Designing an antibody against a Termititenax acyl carrier protein

A methionine projects from a helix of the target, a putative acyl carrier protein from Termititenax, and sits between the heavy and light chains of an antibody Fv. All structures and outcomes here are computed rather than measured, so read every effect on binding as a prediction.

Target sequence: MSIKETIQKTIKEHFAAFYKKPLAPGDNLFAQGVLDSMGIVGLITYLEEKLQAVIEPEDITEENFATIETIAALVQKKIK

Starting antibody: VH: QVQLVQSGPEVKKPGTSMKISCKASGFTSNRYIIQWVRQARGQRLEWIGWIIIRRGWTNYAQKFQERVTITRDMSTSTAYMELSSLRSEDTAVYYCAARYDYSRYFQYWGQGTLVTVSS VL: DIQMTQSPSSLSASVGDRVTITCRASQSVLANLNWYQQKPGRAPKLLIYAASNLESGVPSRFSGSGSGTDFTLTISSLQPEDFATYYCQQTFKYPLTFGQGTKLEIK

Structure prediction before any mutation:
């Protein structure tokens, strides 16, 4: 399993804990009601604990957190 | 049972500061956010800001940025909101509210604290 | 800031009526819209999150719909305990702004 696939799987597991509908890597998380602006806090905590990806305040953008794919790309940059 | 208990009502003079406490009990972890909201009589709710209990990060509405400080004491499970340079328009009921940072299902509210700013 | 406008500002209704309250955002908030109920002297209570999801313990007569800029709260059969003020709140962009409220009174 590639590092990208591992990151995406780990992120999907976070959402699977409280969102029971199907969720594709390209689905907009805010449009699906999976995330709101305060929900990013829980995700940031999870990413740090599970993937050692430290998210800085400037990383918190609508574009970076829109989908599992964009979150995974951000994480991959942070763990290099 | 999660509970948020706020400090009692305050009467303040313009130009002074006030500091409200919000004691949390019943959370199963430190993974929660405390937010602060106020409501003047007959007015809409107004979001002030939040604090991430675990990390201590804060986010304030720009309107309050220069006057508000939100802090927490993890040893007593208590969050604080301080508002400086008080004006009569700061007279309101101030609420703390909490939720787990990973959940959208439950929101918990304190009982409210009336702060009256009068000359 | 995203402005939230509710309609109507107040209404009178009888027990058993179907009630509809609307909320409009000045720009899209996607699905990031909460509904609260507030009774006098009490803290707000969350009813609906993410536009259409019922909070735990809230009666099924409450429902929410909409996305983008236009949202609706519906009470299918009004009960005596439902007389309150209702607020929407967008949770998409900071600051997290509230509507001006809709006061629902007994006819």
């Amino acid at each position: 399993m590639s590092i990208k696939e591992t990151i995406q799987k780990t992120i999907k597991e976070h959402f699977a804990a409280f969102y029971k509908k199907p969720l594709a890597p390209g689905d907009n998380l805010f449009a699906q009601g999976v995330l709101d602006s305060m929900g990013i806090v829980g995700l940031i905590t999870y990413l740090e604990e599970k993937l050692q990806a430290v998210i800085e305040p400037e990383d918190i953008t609508e574009e970076n957190f829109a989908t599992i794919e964009t979150i995974a790309a951000l994480v991959q940059k942070k763990i290099k | 049972q999660v509970q948020l208990v706020q400090s009692g009502p305050e009467v303040k003079k313009p130009g002074t500061s006030m500091k409200i406490s919000c004691k949390a009990s019943g959370f199963t972890s430190n993974r929660y956010i405390i937010q602060w909201v106020r409501q003047a009589r007959g007015q809409r709710l107004e979001w002030i800001g939040w604090i991430i209990i675990r990390r201590g990060w804060t986010n304030y509405a720009q309107k309050f940025q220069e006057r508000v400080t939100i802090t927490r004491d993890m040893s007593t499970s208590t969050a604080y909101m301080e508002l400086s340079s008080l004006r009569s328009e700061d007279t309101a009921v101030y609420y703390c509210a909490a939720r787990y940072d990973y959940s959208r299902y439950f929101q918990y509210w304190g009982q409210g604290t009336l702060v009256t700013v009068s000359s | 800031d995203i402005q939230m406008t509710q309609s109507p500002s107040s209404l009178s209704a009888s027990v058993g009526d179907r009630v509809t309250i609307t909320c409009r955002a000045s720009q899209s908030v996607l699905a990031n819209l909460n509904w609260y109920q507030q009774k006098p002297g009490r803290a707000p209570k969350l009813l609906i999150y993410a536009a259409s999801n019922l909070e735990s313990g809230v009666p099924s007569r409450f429902s929410g719909s909409g996305s983008g800029t236009d949202f609706t709260l519906t009470i299918s059969s009004l009960q005596p305990e439902d007389f309150a003020t209702y607020y929407c709140q967008q949770t998409f962009k900071y600051p997290l702004t509230f509507g001006q409220g809709t006061k629902l009174e007994i006819k």

Numbering runs sequentially along each chain, without an antibody scheme. Antibody residues are labelled heavy or light, and all others belong to the target. The methionine is Met38, with Asp36, Ser37 and Val41 nearby. Each step is compared with the reference, the best design so far, which is initially the starting antibody.

The first step combines heavy Ile52Thr with light Phe92Asn. The isoleucine rests on Val41, while the phenylalanine lies against Phe30 and hydrogen bonds to Ser37 through its backbone. The pair is inferior by the score and is dropped. Threonine hardly reaches Val41, and asparagine keeps the backbone bond but loses Phe30. Reduced hydrophobic contact is a likely cause, though the two effects cannot be separated.

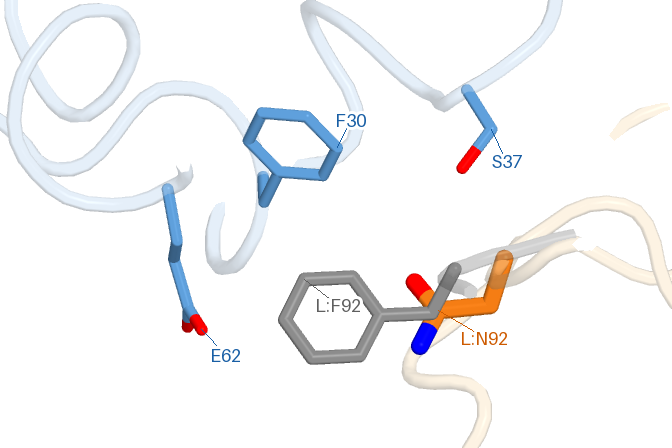
Light Phe92Asn, with the old side chain gray, the new one orange, and target Phe30, Ser37 and Glu62 blue. These views use one predicted model apiece and draw its polar contacts as dashes; some don't hold up in repeat predictions, and the text doesn't count them.

Next come light Asn32Asp and light Lys93Val. The asparagine bonds to the Phe30 backbone and touches Asp36; the lysine only grazes Ser37 and Glu62. By the score, the variant is far inferior. Its position on the target cannot be predicted reliably, so its contacts are unknown. Repulsion between the new carboxylate and Asp36 is plausible, but remains a guess.

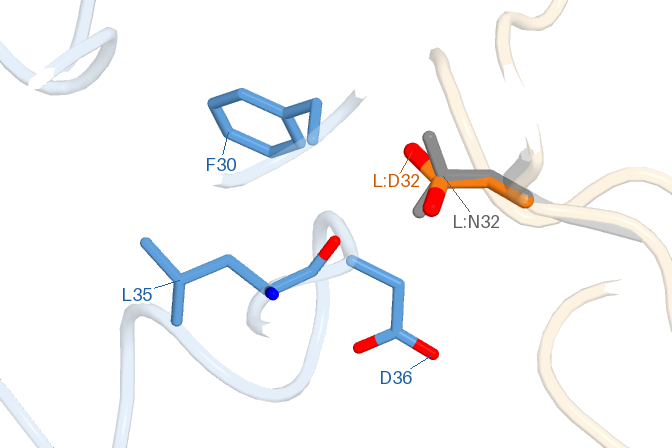
Light Asn32Asp, laid onto the earlier design's pose, with target Phe30, Leu35 and Asp36.

Light Leu30Tyr replaces a leucine that sits against target Phe30 and Ala31. It is superior by the score and becomes the reference. Tyrosine keeps both contacts and reaches Glu62 with a hydrogen bond, while neighbouring light Ala31 gains a backbone bond to Phe30. A ring tipped with a hydroxyl seems to suit this hydrophobic patch with an acidic edge.

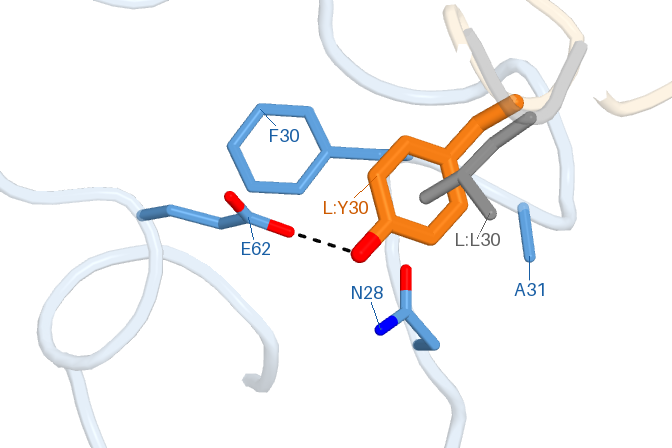
Light Leu30Tyr beside target Asn28, Phe30, Ala31 and Glu62.

Light Leu96Ser changes one of the side chains touching Met38. The result is far inferior by the score, so leucine stays. Serine makes no lasting contact with the target, and heavy Trp50 loses Val41. A small polar group probably leaves a gap in the nonpolar lining around the methionine.

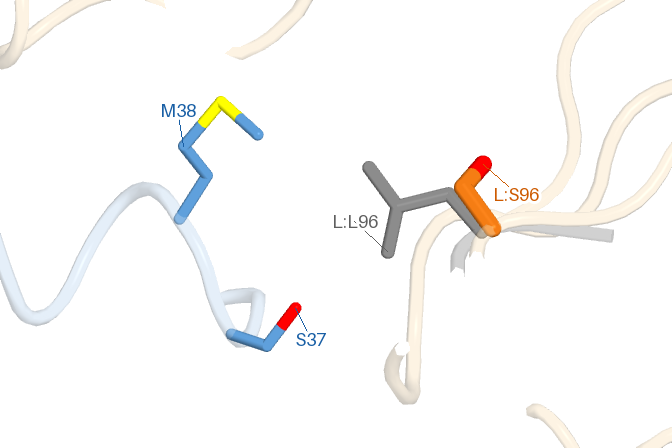
Light Leu96Ser with target Ser37 and Met38.

Heavy Asp101Lys reverses the charge of a residue lying against Gly42. This step is inferior by the score. Lysine forms a salt bridge with Glu49, but heavy Arg54 loses its own bridge to that residue, and heavy Arg99 loses its bridge to Asp36. The new ion pair apparently fails to repay the disruption around it.

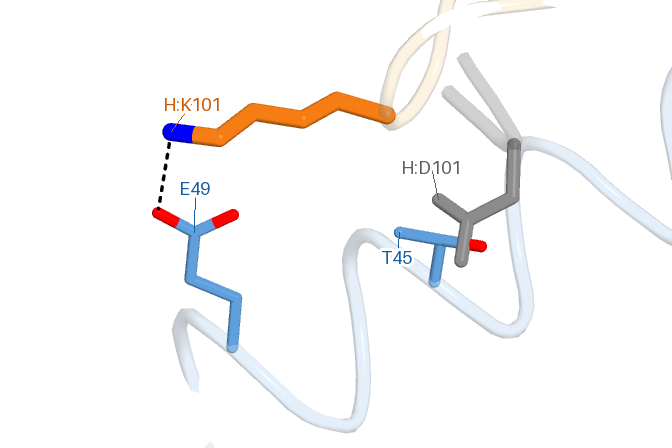
Heavy Asp101Lys near target Thr45 and Glu49, with the old binder laid onto the new pose.

In light Tyr94Met, the original tyrosine touches Ser37 and Met38 and hydrogen bonds to the Ser37 backbone. The mutation proves inferior by the score. Methionine only brushes those residues and has no hydroxyl to supply the bond, which suggests that both the fit and the polar tip of tyrosine are useful.

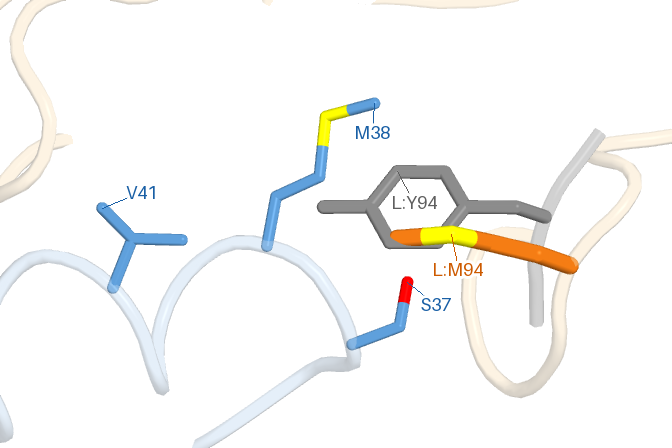
Light Tyr94Met alongside target Ser37, Met38 and Val41.

Heavy Arg54Tyr and heavy Phe106Lys arrive together. In the reference, the arginine forms a salt bridge with Glu49 and the phenylalanine touches Met38. The combination is superior by the score, and both mutations are carried forward. Tyrosine settles against Thr45, while lysine has no stable target contact. Heavy Arg31 also regains Thr45, and heavy Asp101 regains Val41 and a backbone bond to Gly42. A closer fit along this helix may outweigh the losses, but neither mutation can be credited alone.

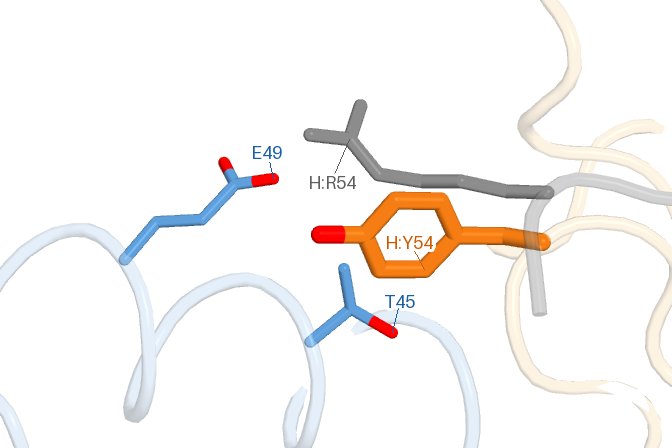
Heavy Arg54Tyr with target Thr45 and Glu49.

Heavy Ile33Thr alters a side chain that spans Met38 and Val41. By the score it is far inferior to the new reference. Threonine retains only Met38, and heavy Trp50 loses its contact with that methionine. Both side chains branch near the backbone, so the greater reach and nonpolar character of isoleucine probably make the difference.

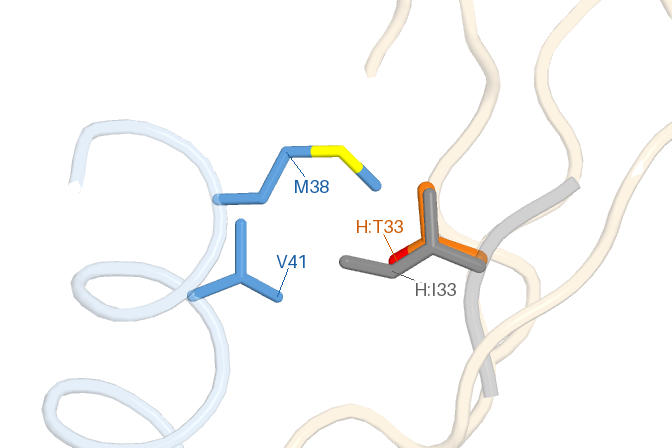
Heavy Ile33Thr beside target Met38 and Val41.

The next step pairs light Phe92Tyr with light Tyr94Trp. The phenylalanine contacts Phe30 and Glu62, and both original residues hydrogen bond to Ser37. This design is far inferior by the score. The new tyrosine bonds to Glu62 and the tryptophan reaches Ile60, but both bonds to Ser37 disappear, as does the bond from light Tyr30 to Glu62. The larger rings may disturb an existing polar network, although their individual shares are unknown.

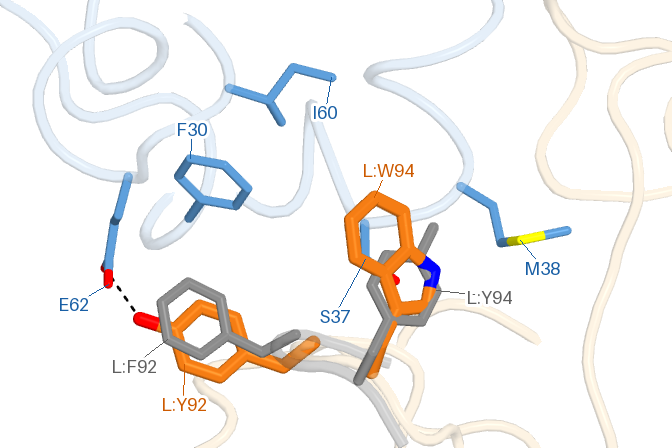
Light Phe92Tyr and Tyr94Trp among target Phe30, Ser37, Met38, Ile60 and Glu62.

Light Ala31Met lengthens a residue whose backbone bonds to that of Phe30. It comes out far inferior by the score. Methionine touches Gly33, but the backbone bond is gone. A small side chain may be what allows the two main chains to approach each other.

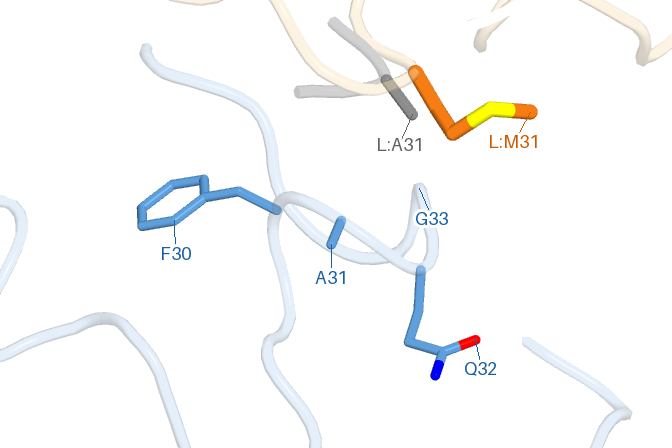
Light Ala31Met with target Phe30, Ala31, Gln32 and Gly33.

Heavy Asp101Thr replaces an aspartate that now contacts Val41 and Gly42 and shares a backbone bond with the glycine. The variant is inferior by the score. Threonine makes only glancing contact with Gly42, while heavy Arg31 loses Thr45 and heavy Ile33 loses Val41. Its branched shape may seat the loop less well against the helix.

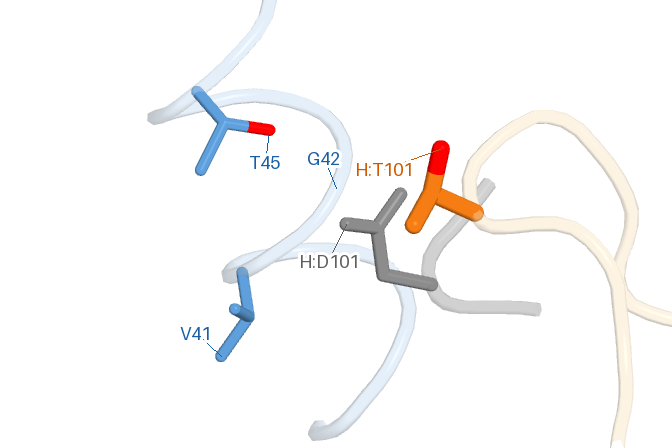
Heavy Asp101Thr near target Val41, Gly42 and Thr45.

Light Thr91Ile changes a residue that touches Asp36 and uses its backbone to bond with Ser37. By the score, isoleucine is inferior. It adds contact with Met38 but keeps only part of the bonding to Ser37, and heavy Gln35 loses Met38. The extra bulk may crowd a pocket that is already filled.

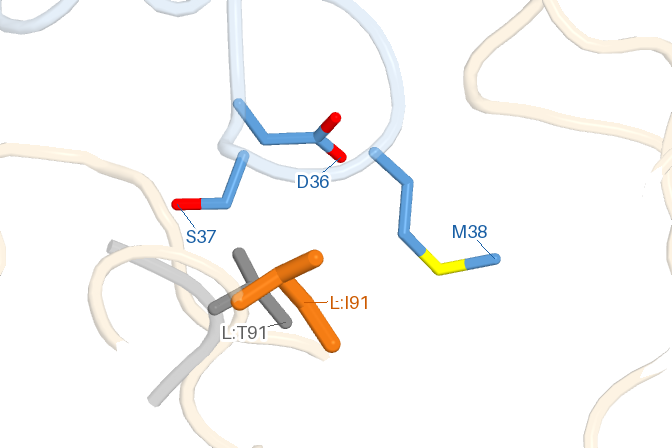
Light Thr91Ile with target Asp36, Ser37 and Met38.

Heavy Tyr102Thr removes a ring that only skims His14, Phe18 and Gly42. The two designs are about level by the score, and the reference keeps its tyrosine. Threonine still grazes His14 and Phe18, consistent with a peripheral position. Heavy Asp101 loses its backbone bond to Gly42 at no evident cost.

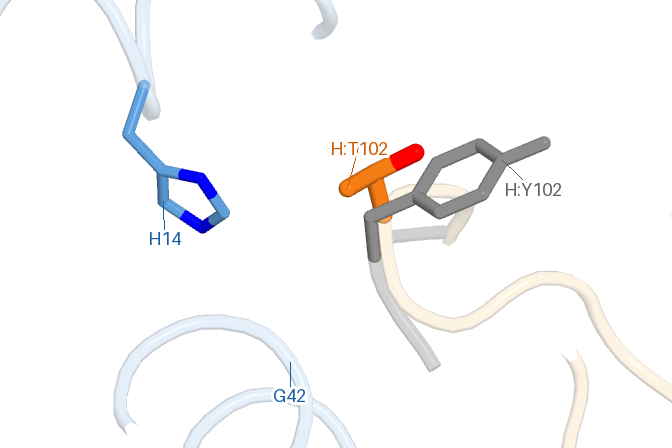
Heavy Tyr102Thr near target His14 and Gly42.

Heavy Asp101Gly removes the side chain of the aspartate that lies against Val41 and Gly42. The outcome is far inferior by the score. Glycine makes only faint contact with Met38, Gly39 and Gly42, and backbone bonds from light Ala31 and light Thr91 are lost. Missing contact and a more flexible loop could both contribute. As with lysine and threonine, the effects spread to other residues, suggesting that aspartate helps position the wider interface.

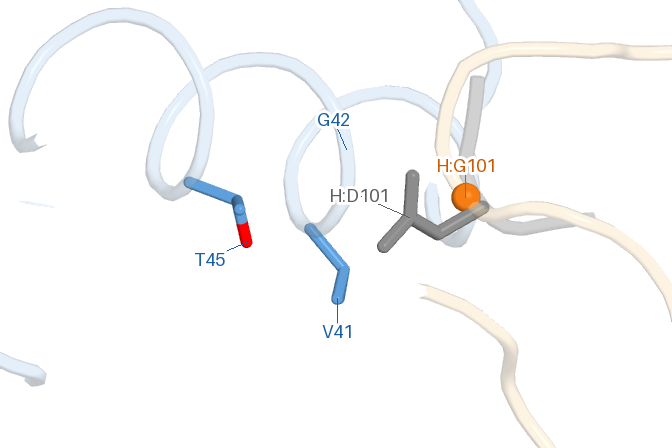
Heavy Asp101Gly with target Val41, Gly42 and Thr45.

Heavy Ile52Tyr puts a ring where isoleucine rests on Val41. Superior by the score, this design becomes the reference. Tyrosine preserves that contact and adds a hydrogen bond to Thr45. Nearby, heavy Tyr54 now bonds to Glu49 and heavy Trp57 reaches Val41. Fuller coverage of the helix probably outweighs the backbone bonds lost at heavy Asp101 and light Thr91.

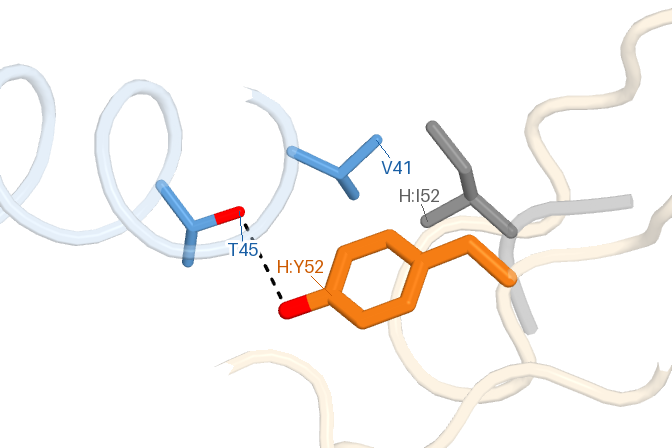
Heavy Ile52Tyr beside target Val41 and Thr45.

Heavy Arg104Lys exchanges one positive side chain for another. The arginine touches Gly33 and Asp36, bonding to the backbone of the first and forming a salt bridge with the second. The result is roughly equal by the score, so arginine remains. Lysine keeps the Gly33 bond and still touches Asp36 without the salt bridge, which suggests that this bridge adds little.

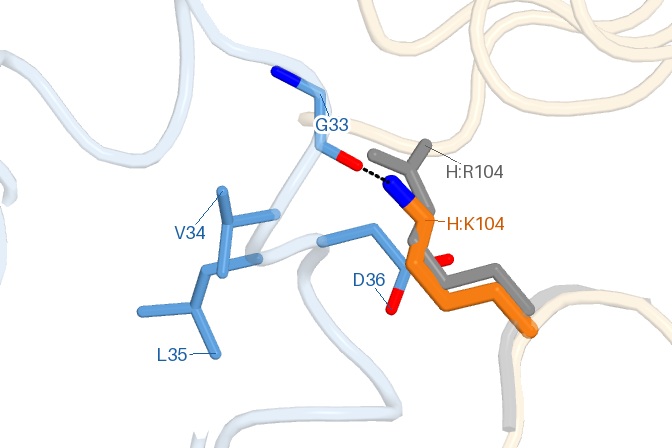
Heavy Arg104Lys with target Gly33, Val34, Leu35 and Asp36.

Heavy Tyr52Gln is tried with light Ala31Leu. The tyrosine contacts Val41 and bonds to Thr45, and the alanine makes its backbone bond to Phe30. Together the mutations are inferior by the score, and neither is kept. Glutamine preserves both interactions of the tyrosine. Leucine touches target Ala31, Gln32 and Gly33 but loses the backbone bond, as methionine does there. Bulk at light position 31 is therefore a reasonable suspect, though losing the heavy-chain ring may matter too.

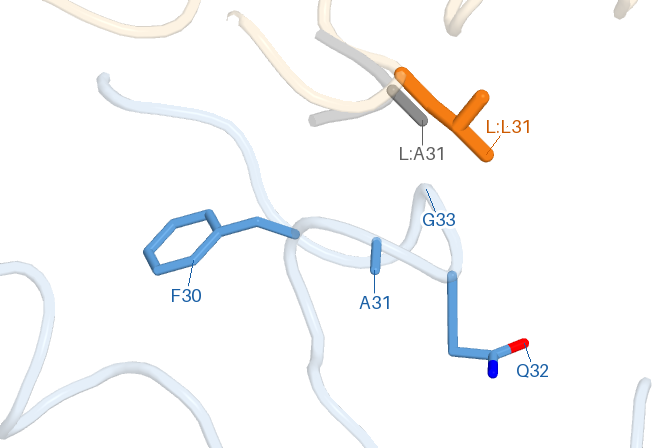
Light Ala31Leu alongside target Phe30, Ala31, Gln32 and Gly33.

The best design overall carries light Leu30Tyr and heavy Ile52Tyr, Arg54Tyr and Phe106Lys. It is far superior to the starting antibody by the score, and its interface is predicted with confidence.

Final antibody: VH: QVQLVQSGPEVKKPGTSMKISCKASGFTSNRYIIQWVRQARGQRLEWIGWIYIYRGWTNYAQKFQERVTITRDMSTSTAYMELSSLRSEDTAVYYCAARYDYSRYKQYWGQGTLVTVSS VL: DIQMTQSPSSLSASVGDRVTITCRASQSVYANLNWYQQKPGRAPKLLIYAASNLESGVPSRFSGSGSGTDFTLTISSLQPEDFATYYCQQTFKYPLTFGQGTKLEIK

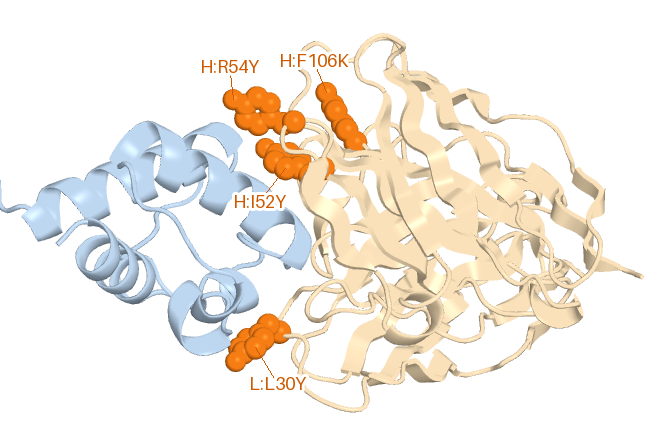
The whole final complex, with the target pale blue, the antibody pale orange, and side chains that differ from the start as orange spheres.

The predictions favor a snug, largely nonpolar enclosure for Met38 and Val41, built from heavy Ile33, heavy Trp50 and light Leu96. Beside it, they favor polar partners for Asp36 and Ser37: heavy Arg99 and light Asn32 at the aspartate, and light Thr91, Phe92 and Tyr94 at the serine. Heavy position 101 does best with aspartate among the residues tried. There is more freedom at heavy 102, which accepts threonine, and heavy 104, which accepts lysine.

Around that centre, the predicted gains come with tyrosines that both cover surface and offer a hydrogen bond. Light Tyr30 does this at Phe30 and Glu62, and heavy Tyr52 at Val41 and Thr45. Heavy Tyr54 follows the pattern at Thr45 and Glu49, though it is tested only together with heavy Lys106.

For predicted binding, the changes to avoid are small polar residues in the hydrophobic enclosure, bulk at light 31 or 91, replacements that break the bond from light Tyr94 to Ser37, and possibly a negative charge next to Asp36. The modelled target favors added contacts that leave its central methionine well enclosed and the neighbouring polar network largely intact.